Scientist: The target is a nucleotidyltransferase from unclassified Eubacteriales, possibly just one domain of it.

Target sequence: MRVEIIIGGGVESMADGVIELIVTIVEDYAREIRKRENEVAGIYLYGSYAKGVSSSDSDIDVAIVIDRKEVDVFDEQLKYMRYRRKIDTRIEPHIFIKDELSSDIFWGSIKNQLIKIA

Starting binder: NRRRFLGGFSYEEQYRVYLKYFLRRLPKKFKEFAKANGGKVSAEEFAAFFNEQFAAFQQEFNERMEKLEAQ

Colleague: All structures and binding outcomes here are computed predictions, and none has been checked by experiment.

Scientist: In the binder's first helix, Tyr21 rests against the target's Val73, Phe74 and Gln77, hydrogen-bonding to Gln77 and the Ile95 backbone. What's the likely effect of p.Tyr21Ile?

Colleague: Likely no real change, so the starting binder remains our template, the best design so far. Isoleucine loses the hydrogen bonds but keeps the packing, which suggests that nonpolar bulk suffices in this pose.

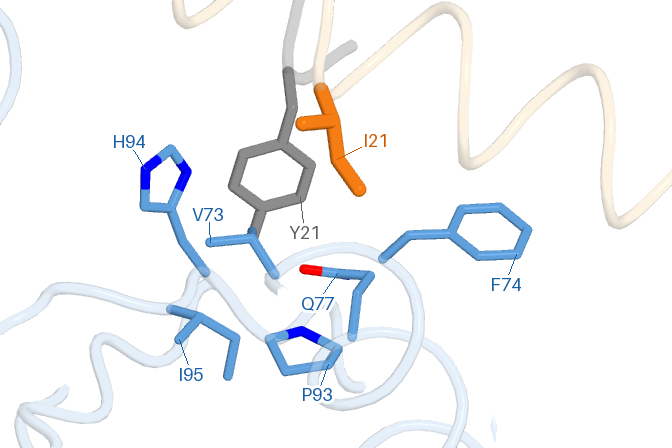
The p.Tyr21Ile replacement beside target Val73, Phe74, Gln77 and Ile95, with the old side chain gray, the new one orange and target residues blue. Throughout, dashed lines are the polar contacts of just the one model drawn; some don't hold up in repeat predictions, and the text doesn't count them.

Scientist: Is p.Tyr21Asp, at the same position, predicted to be the better binder?

Colleague: No, predicted worse, and it has no reliable placement on the target. A short, charged side chain probably suits Val73 and Phe74 poorly.

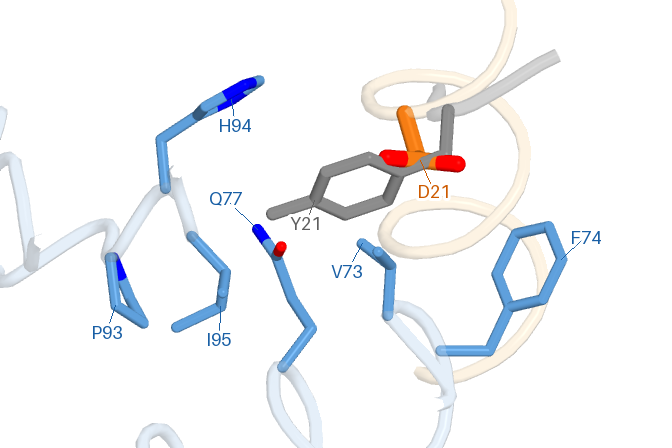
The p.Tyr21Asp replacement with target Val73, Phe74, Gln77 and Ile95.

Scientist: Binder Arg24, in the first helix, pairs with target Asp104, hydrogen-bonds to the Ile95 backbone and lies against Phe96 and Phe106. Is p.Arg24His a gain or a loss?

Colleague: Seemingly neither; a predicted wash. Histidine keeps the Phe106 contact and both packs against and hydrogen-bonds to target His94, perhaps offsetting the lost salt bridge.

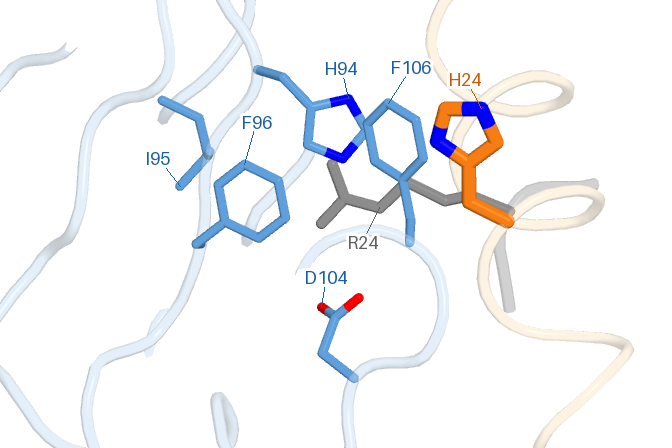
The p.Arg24His replacement with target His94, Asp104 and Phe106.

Scientist: Glu60, in the binder's second helix, only grazes target Phe74. Classify p.Glu60Arg as affinity-enhancing, affinity-reducing or neutral.

Colleague: Neutral, as modelled. Arginine makes no lasting contact, so the reversed charge probably has little to act on.

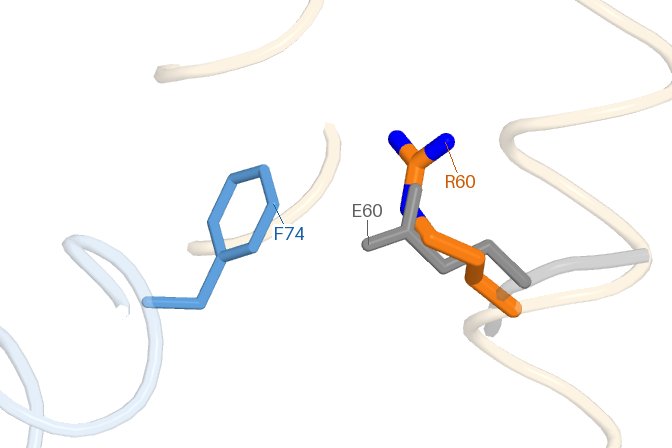
The p.Glu60Arg replacement with target Phe74.

Scientist: Back to binder Tyr21, against target Val73, Phe74 and Gln77. Does p.Tyr21Asn bind more strongly or more weakly?

Colleague: More weakly, by prediction, with no dependable binding position. Asparagine is uncharged, so aspartate's charge probably isn't the whole explanation; both lack a large nonpolar surface.

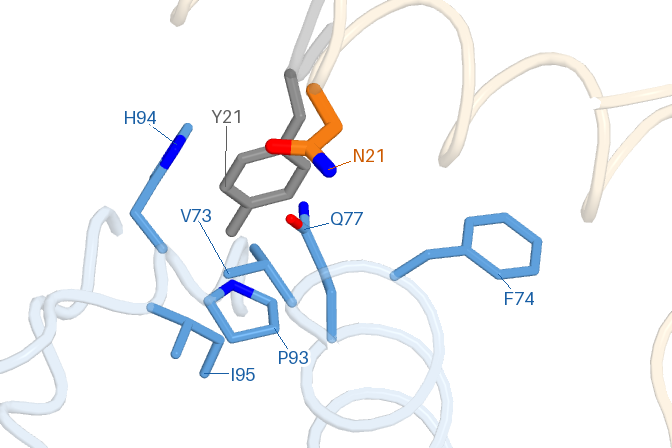
The p.Tyr21Asn replacement with target Val73, Phe74, Gln77 and Ile95.

Scientist: Binder Tyr18, a helical turn earlier, leans on target Phe74. Does p.Tyr18Phe lose affinity?

Colleague: No, predicted affinity is preserved. The ring still meets Phe74, so the hydroxyl looks dispensable here. Binder Tyr21 also loses its hydrogen bonds, without evident cost.

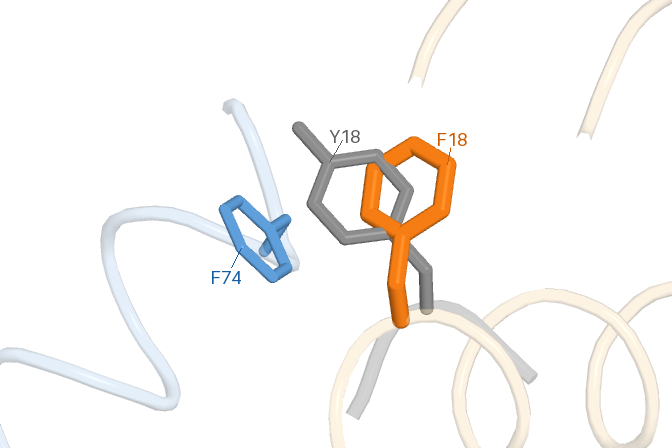
The p.Tyr18Phe replacement with target Phe74.

Scientist: What's the likely effect of p.Tyr21Ala, removing the ring that lies against target Val73, Phe74 and Gln77?

Colleague: Likely a loss in binding, with no trustworthy docking arrangement. Alanine is nonpolar but tiny, so this position seems to need size too.

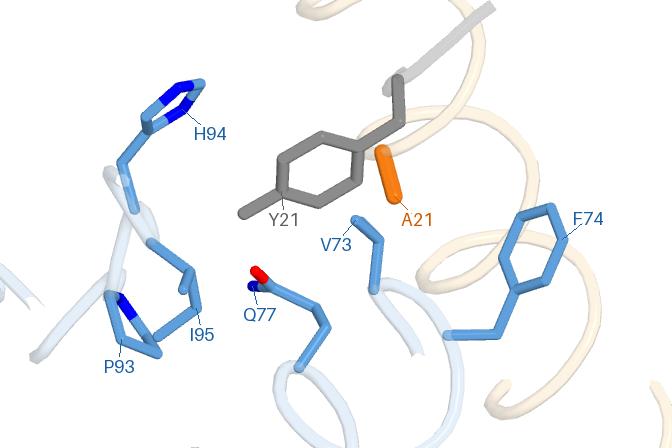
The p.Tyr21Ala replacement with target Val73, Phe74, Gln77 and Ile95.

Scientist: Arg25, in the binder's first helix, just brushes target Val73. Is p.Arg25Glu predicted to be the better binder?

Colleague: No, predicted comparable. Glutamate sits near the target's similarly charged Asp104, but any repulsion appears tolerable. The template is still the starting binder.

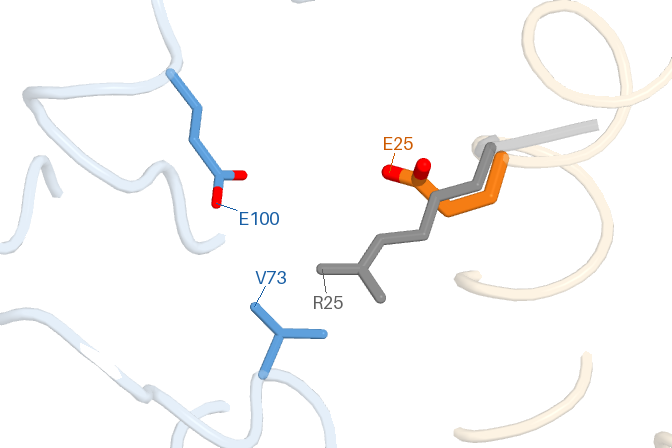
The p.Arg25Glu replacement with target Val73 and Glu100.

Scientist: Binder Gln14, early in that helix, touches target Leu78. Is p.Gln14Leu a gain or a loss?

Colleague: Seemingly a gain in predicted binding, and this design becomes the template. Leucine contacts Phe74 as well as Leu78, and probably matches that oily helical face better than a polar amide does. Binder Val17 also reaches target Met81, and binder Arg64 reaches Phe74.

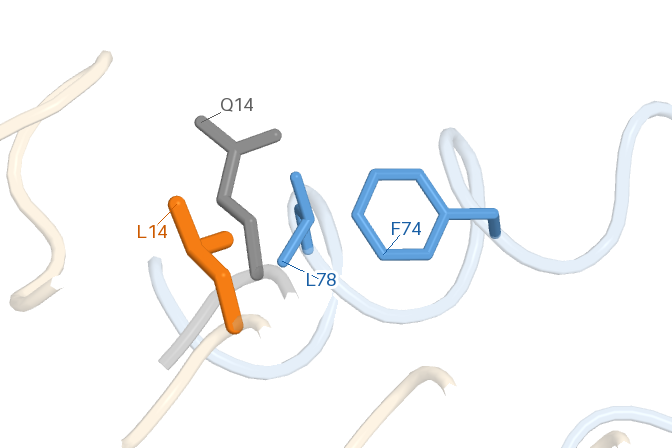
The p.Gln14Leu replacement with target Phe74 and Leu78.

Scientist: With Leu14 in place, classify p.Tyr18Asn, which removes a binder ring resting on target Phe74.

Colleague: Neutral in the prediction. Asparagine still touches Phe74, so a ring seems optional here. New salt bridges may compensate: binder Arg16 and Lys20 with target Asp59, and binder Arg25 with target Asp104.

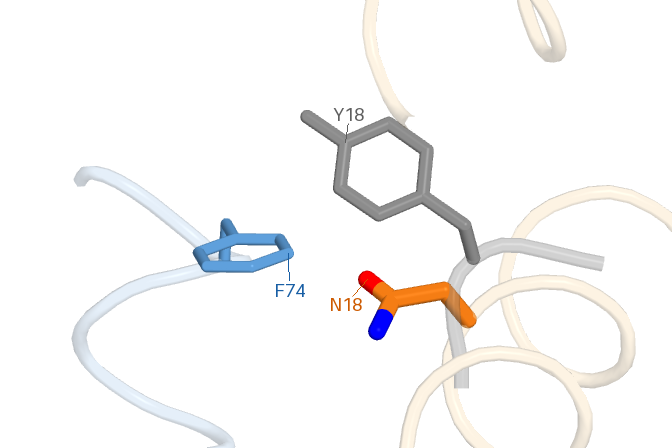
The p.Tyr18Asn replacement with target Phe74.

Scientist: Lys20, in the binder's first helix, pairs with target Glu92, lies against His94 and hydrogen-bonds to Gln77 and the Pro93 backbone. Is p.Lys20Arg stronger or weaker?

Colleague: Weaker, as computed. Arginine retains the Glu92 and His94 contacts but loses the hydrogen bonds. Its broad, flat tip may fit poorly where lysine's compact amine sits, despite the same charge.

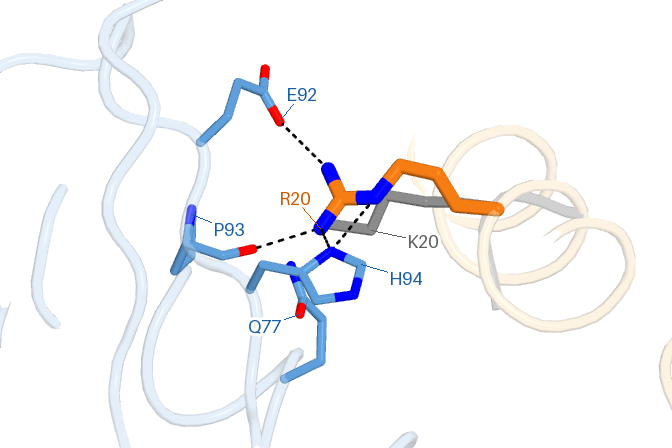
The p.Lys20Arg replacement with target Gln77, Glu92, Pro93 and His94.

Scientist: Arg64, in the binder's second helix, forms salt bridges with target Asp72 and Asp75 and contacts Phe74. Does p.Arg64Leu lose affinity?

Colleague: Yes, predicted affinity is lost. Leucine only skims Phe74, Asp75 and Leu78, and the binder shifts, separating its Leu14 from target Leu78. Pairing with those aspartates probably helps hold it in position.

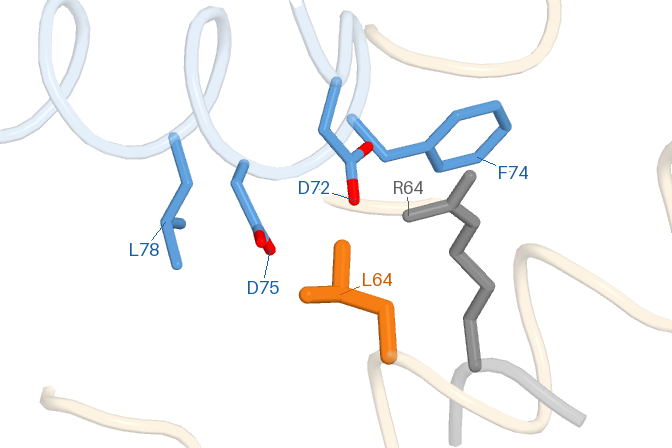
The p.Arg64Leu replacement with target Asp72, Phe74, Asp75 and Leu78.

Scientist: Binder Lys28, late in the first helix, hydrogen-bonds to target Ser103. What's the likely effect of p.Lys28Glu?

Colleague: Likely no real change. Glutamate nestles against target Ile105 and hydrogen-bonds to its backbone, but brings negative charge close to Asp104. Those effects may cancel.

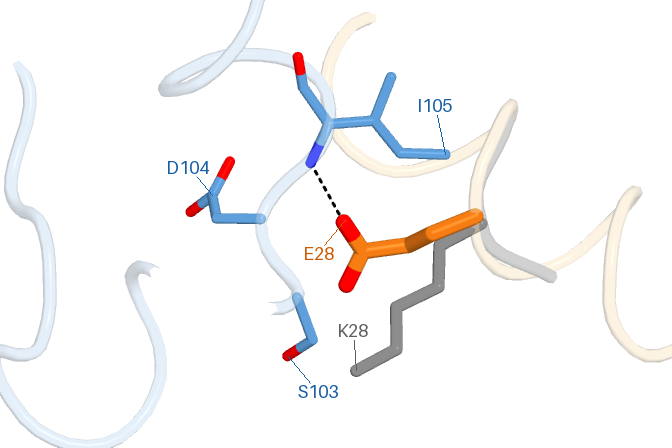
The p.Lys28Glu replacement with target Ser103, Asp104 and Ile105.

Scientist: Is p.Lys28Asn, replacing that same partner of target Ser103, predicted to be the better binder?

Colleague: Yes, predicted far better, and it becomes the template, retaining Leu14. Asparagine hydrogen-bonds to the target backbone at Ser103 and Ile105 and packs against Asp104 and Ile105. Its neutral amide can donate and accept hydrogen bonds, probably without glutamate's charge penalty. Other changes may contribute: binder Arg16 pairs with target Asp59, and binder Tyr18 hydrogen-bonds to the Phe74 backbone.

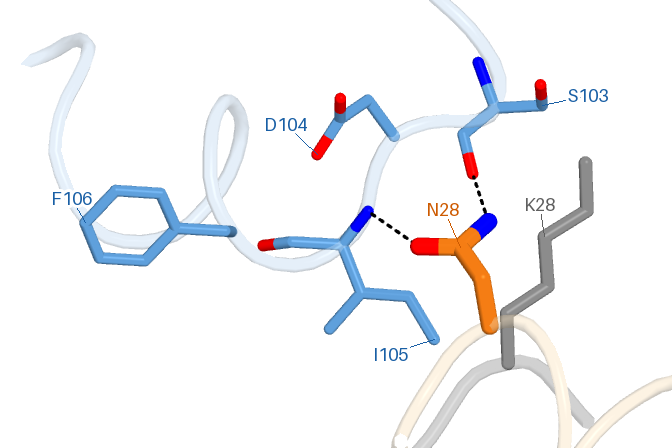
The p.Lys28Asn replacement with target Ser103, Asp104, Ile105 and Phe106.

Scientist: In this template, binder Tyr21 contacts target Val73 and His94 and hydrogen-bonds to the Ile95 backbone. Is p.Tyr21Ile now a gain or a loss?

Colleague: Seemingly a loss, and a large one as modelled. Isoleucine touches Val73, Phe74 and Gln77 but misses His94 and Ile95. Salt bridges also disappear, from binder Glu13 to target Arg84 and from binder Arg16 to target Asp59 and Glu92. This arrangement probably depends on tyrosine's reach in a way the starting one does not.

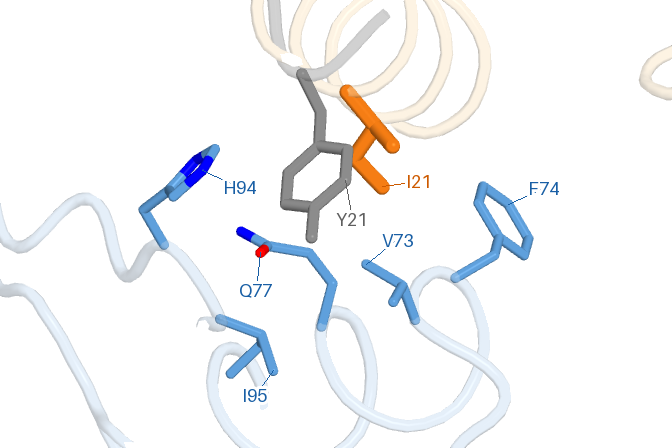
The p.Tyr21Ile replacement with target Val73, Phe74, Gln77, His94 and Ile95.

Scientist: Classify p.Glu13Gln, which alters the first-helix binder residue paired with target Arg84.

Colleague: Predicted neutral. Glutamine makes only glancing contact with Arg84, so that salt bridge probably contributes little by itself.

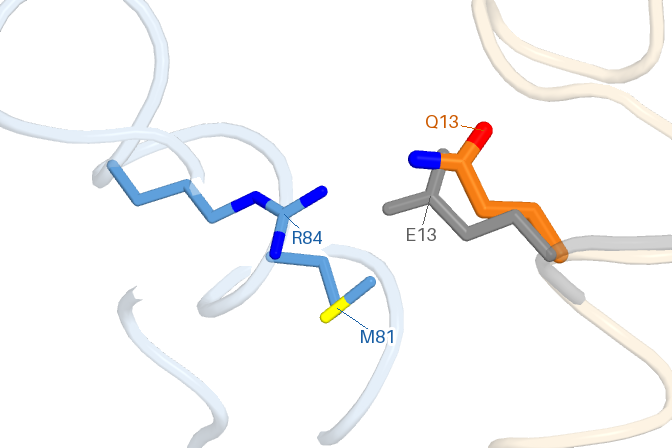
The p.Glu13Gln replacement with target Met81 and Arg84.

Scientist: Gln58, in the binder's second helix, has no persistent contact with the target. Is p.Gln58Glu stronger or weaker?

Colleague: Neither; predicted about equal. Glutamate also stays clear of the target, which presumably explains why the added charge matters little.

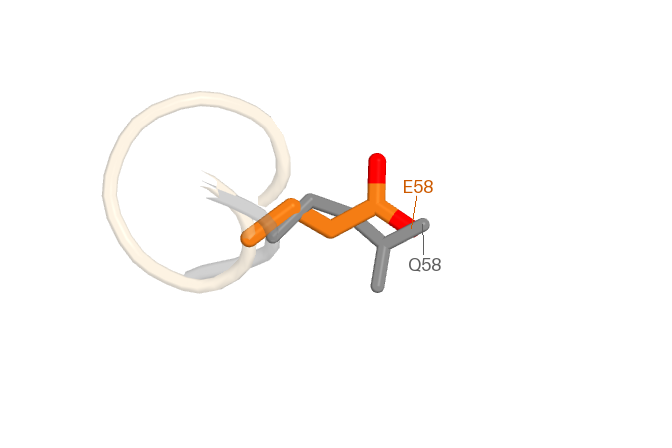
The p.Gln58Glu replacement, with no target residue near enough to be drawn.

Scientist: Which design is best overall?

Colleague: The template carrying p.Gln14Leu and p.Lys28Asn. It is predicted to bind far better than the starting binder, with a confidently modelled interface.

Final binder: NRRRFLGGFSYEELYRVYLKYFLRRLPNKFKEFAKANGGKVSAEEFAAFFNEQFAAFQQEFNERMEKLEAQ

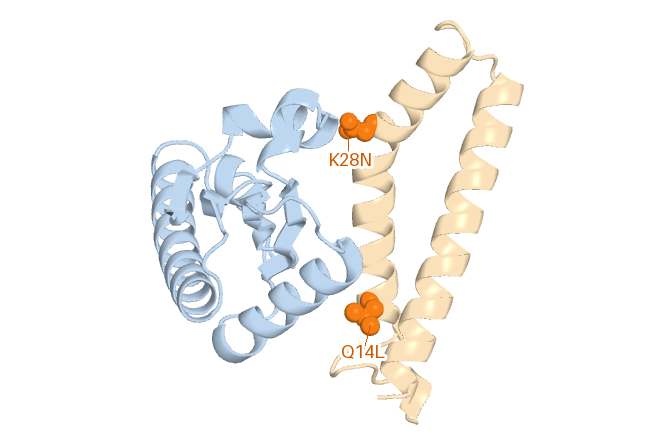
The whole final complex, with the target pale blue, the binder pale orange and side chains that differ from the start as orange spheres.

Scientist: What does this target want from a binder?

Colleague: The predictions favor nonpolar cover over the target helix bearing Phe74, Leu78 and Met81, supplied by binder Phe9, Val17, Tyr18, Phe61, Met65 and Leu68. Leucine at binder position 14 helps when introduced, though it has no steady target contact in the final model.

Around that surface, they favor tyrosine at 21, reaching target His94 and the Ile95 backbone, and a neutral asparagine amide at 28, facing the backbone of Ser103 and Ile105. They also favor lysine at 20 near target Glu92 and Asp59, which binder Arg16 shares, and arginine at 64 against target Asp72 and Asp75.

They disfavor small or short polar residues at 21, isoleucine there in the final design, arginine at 20 and leucine at 64. Binder positions 13, 18, 24, 25, 58 and 60 tolerate the replacements tried, but as position 21 shows, tolerance in one template may not carry over to another.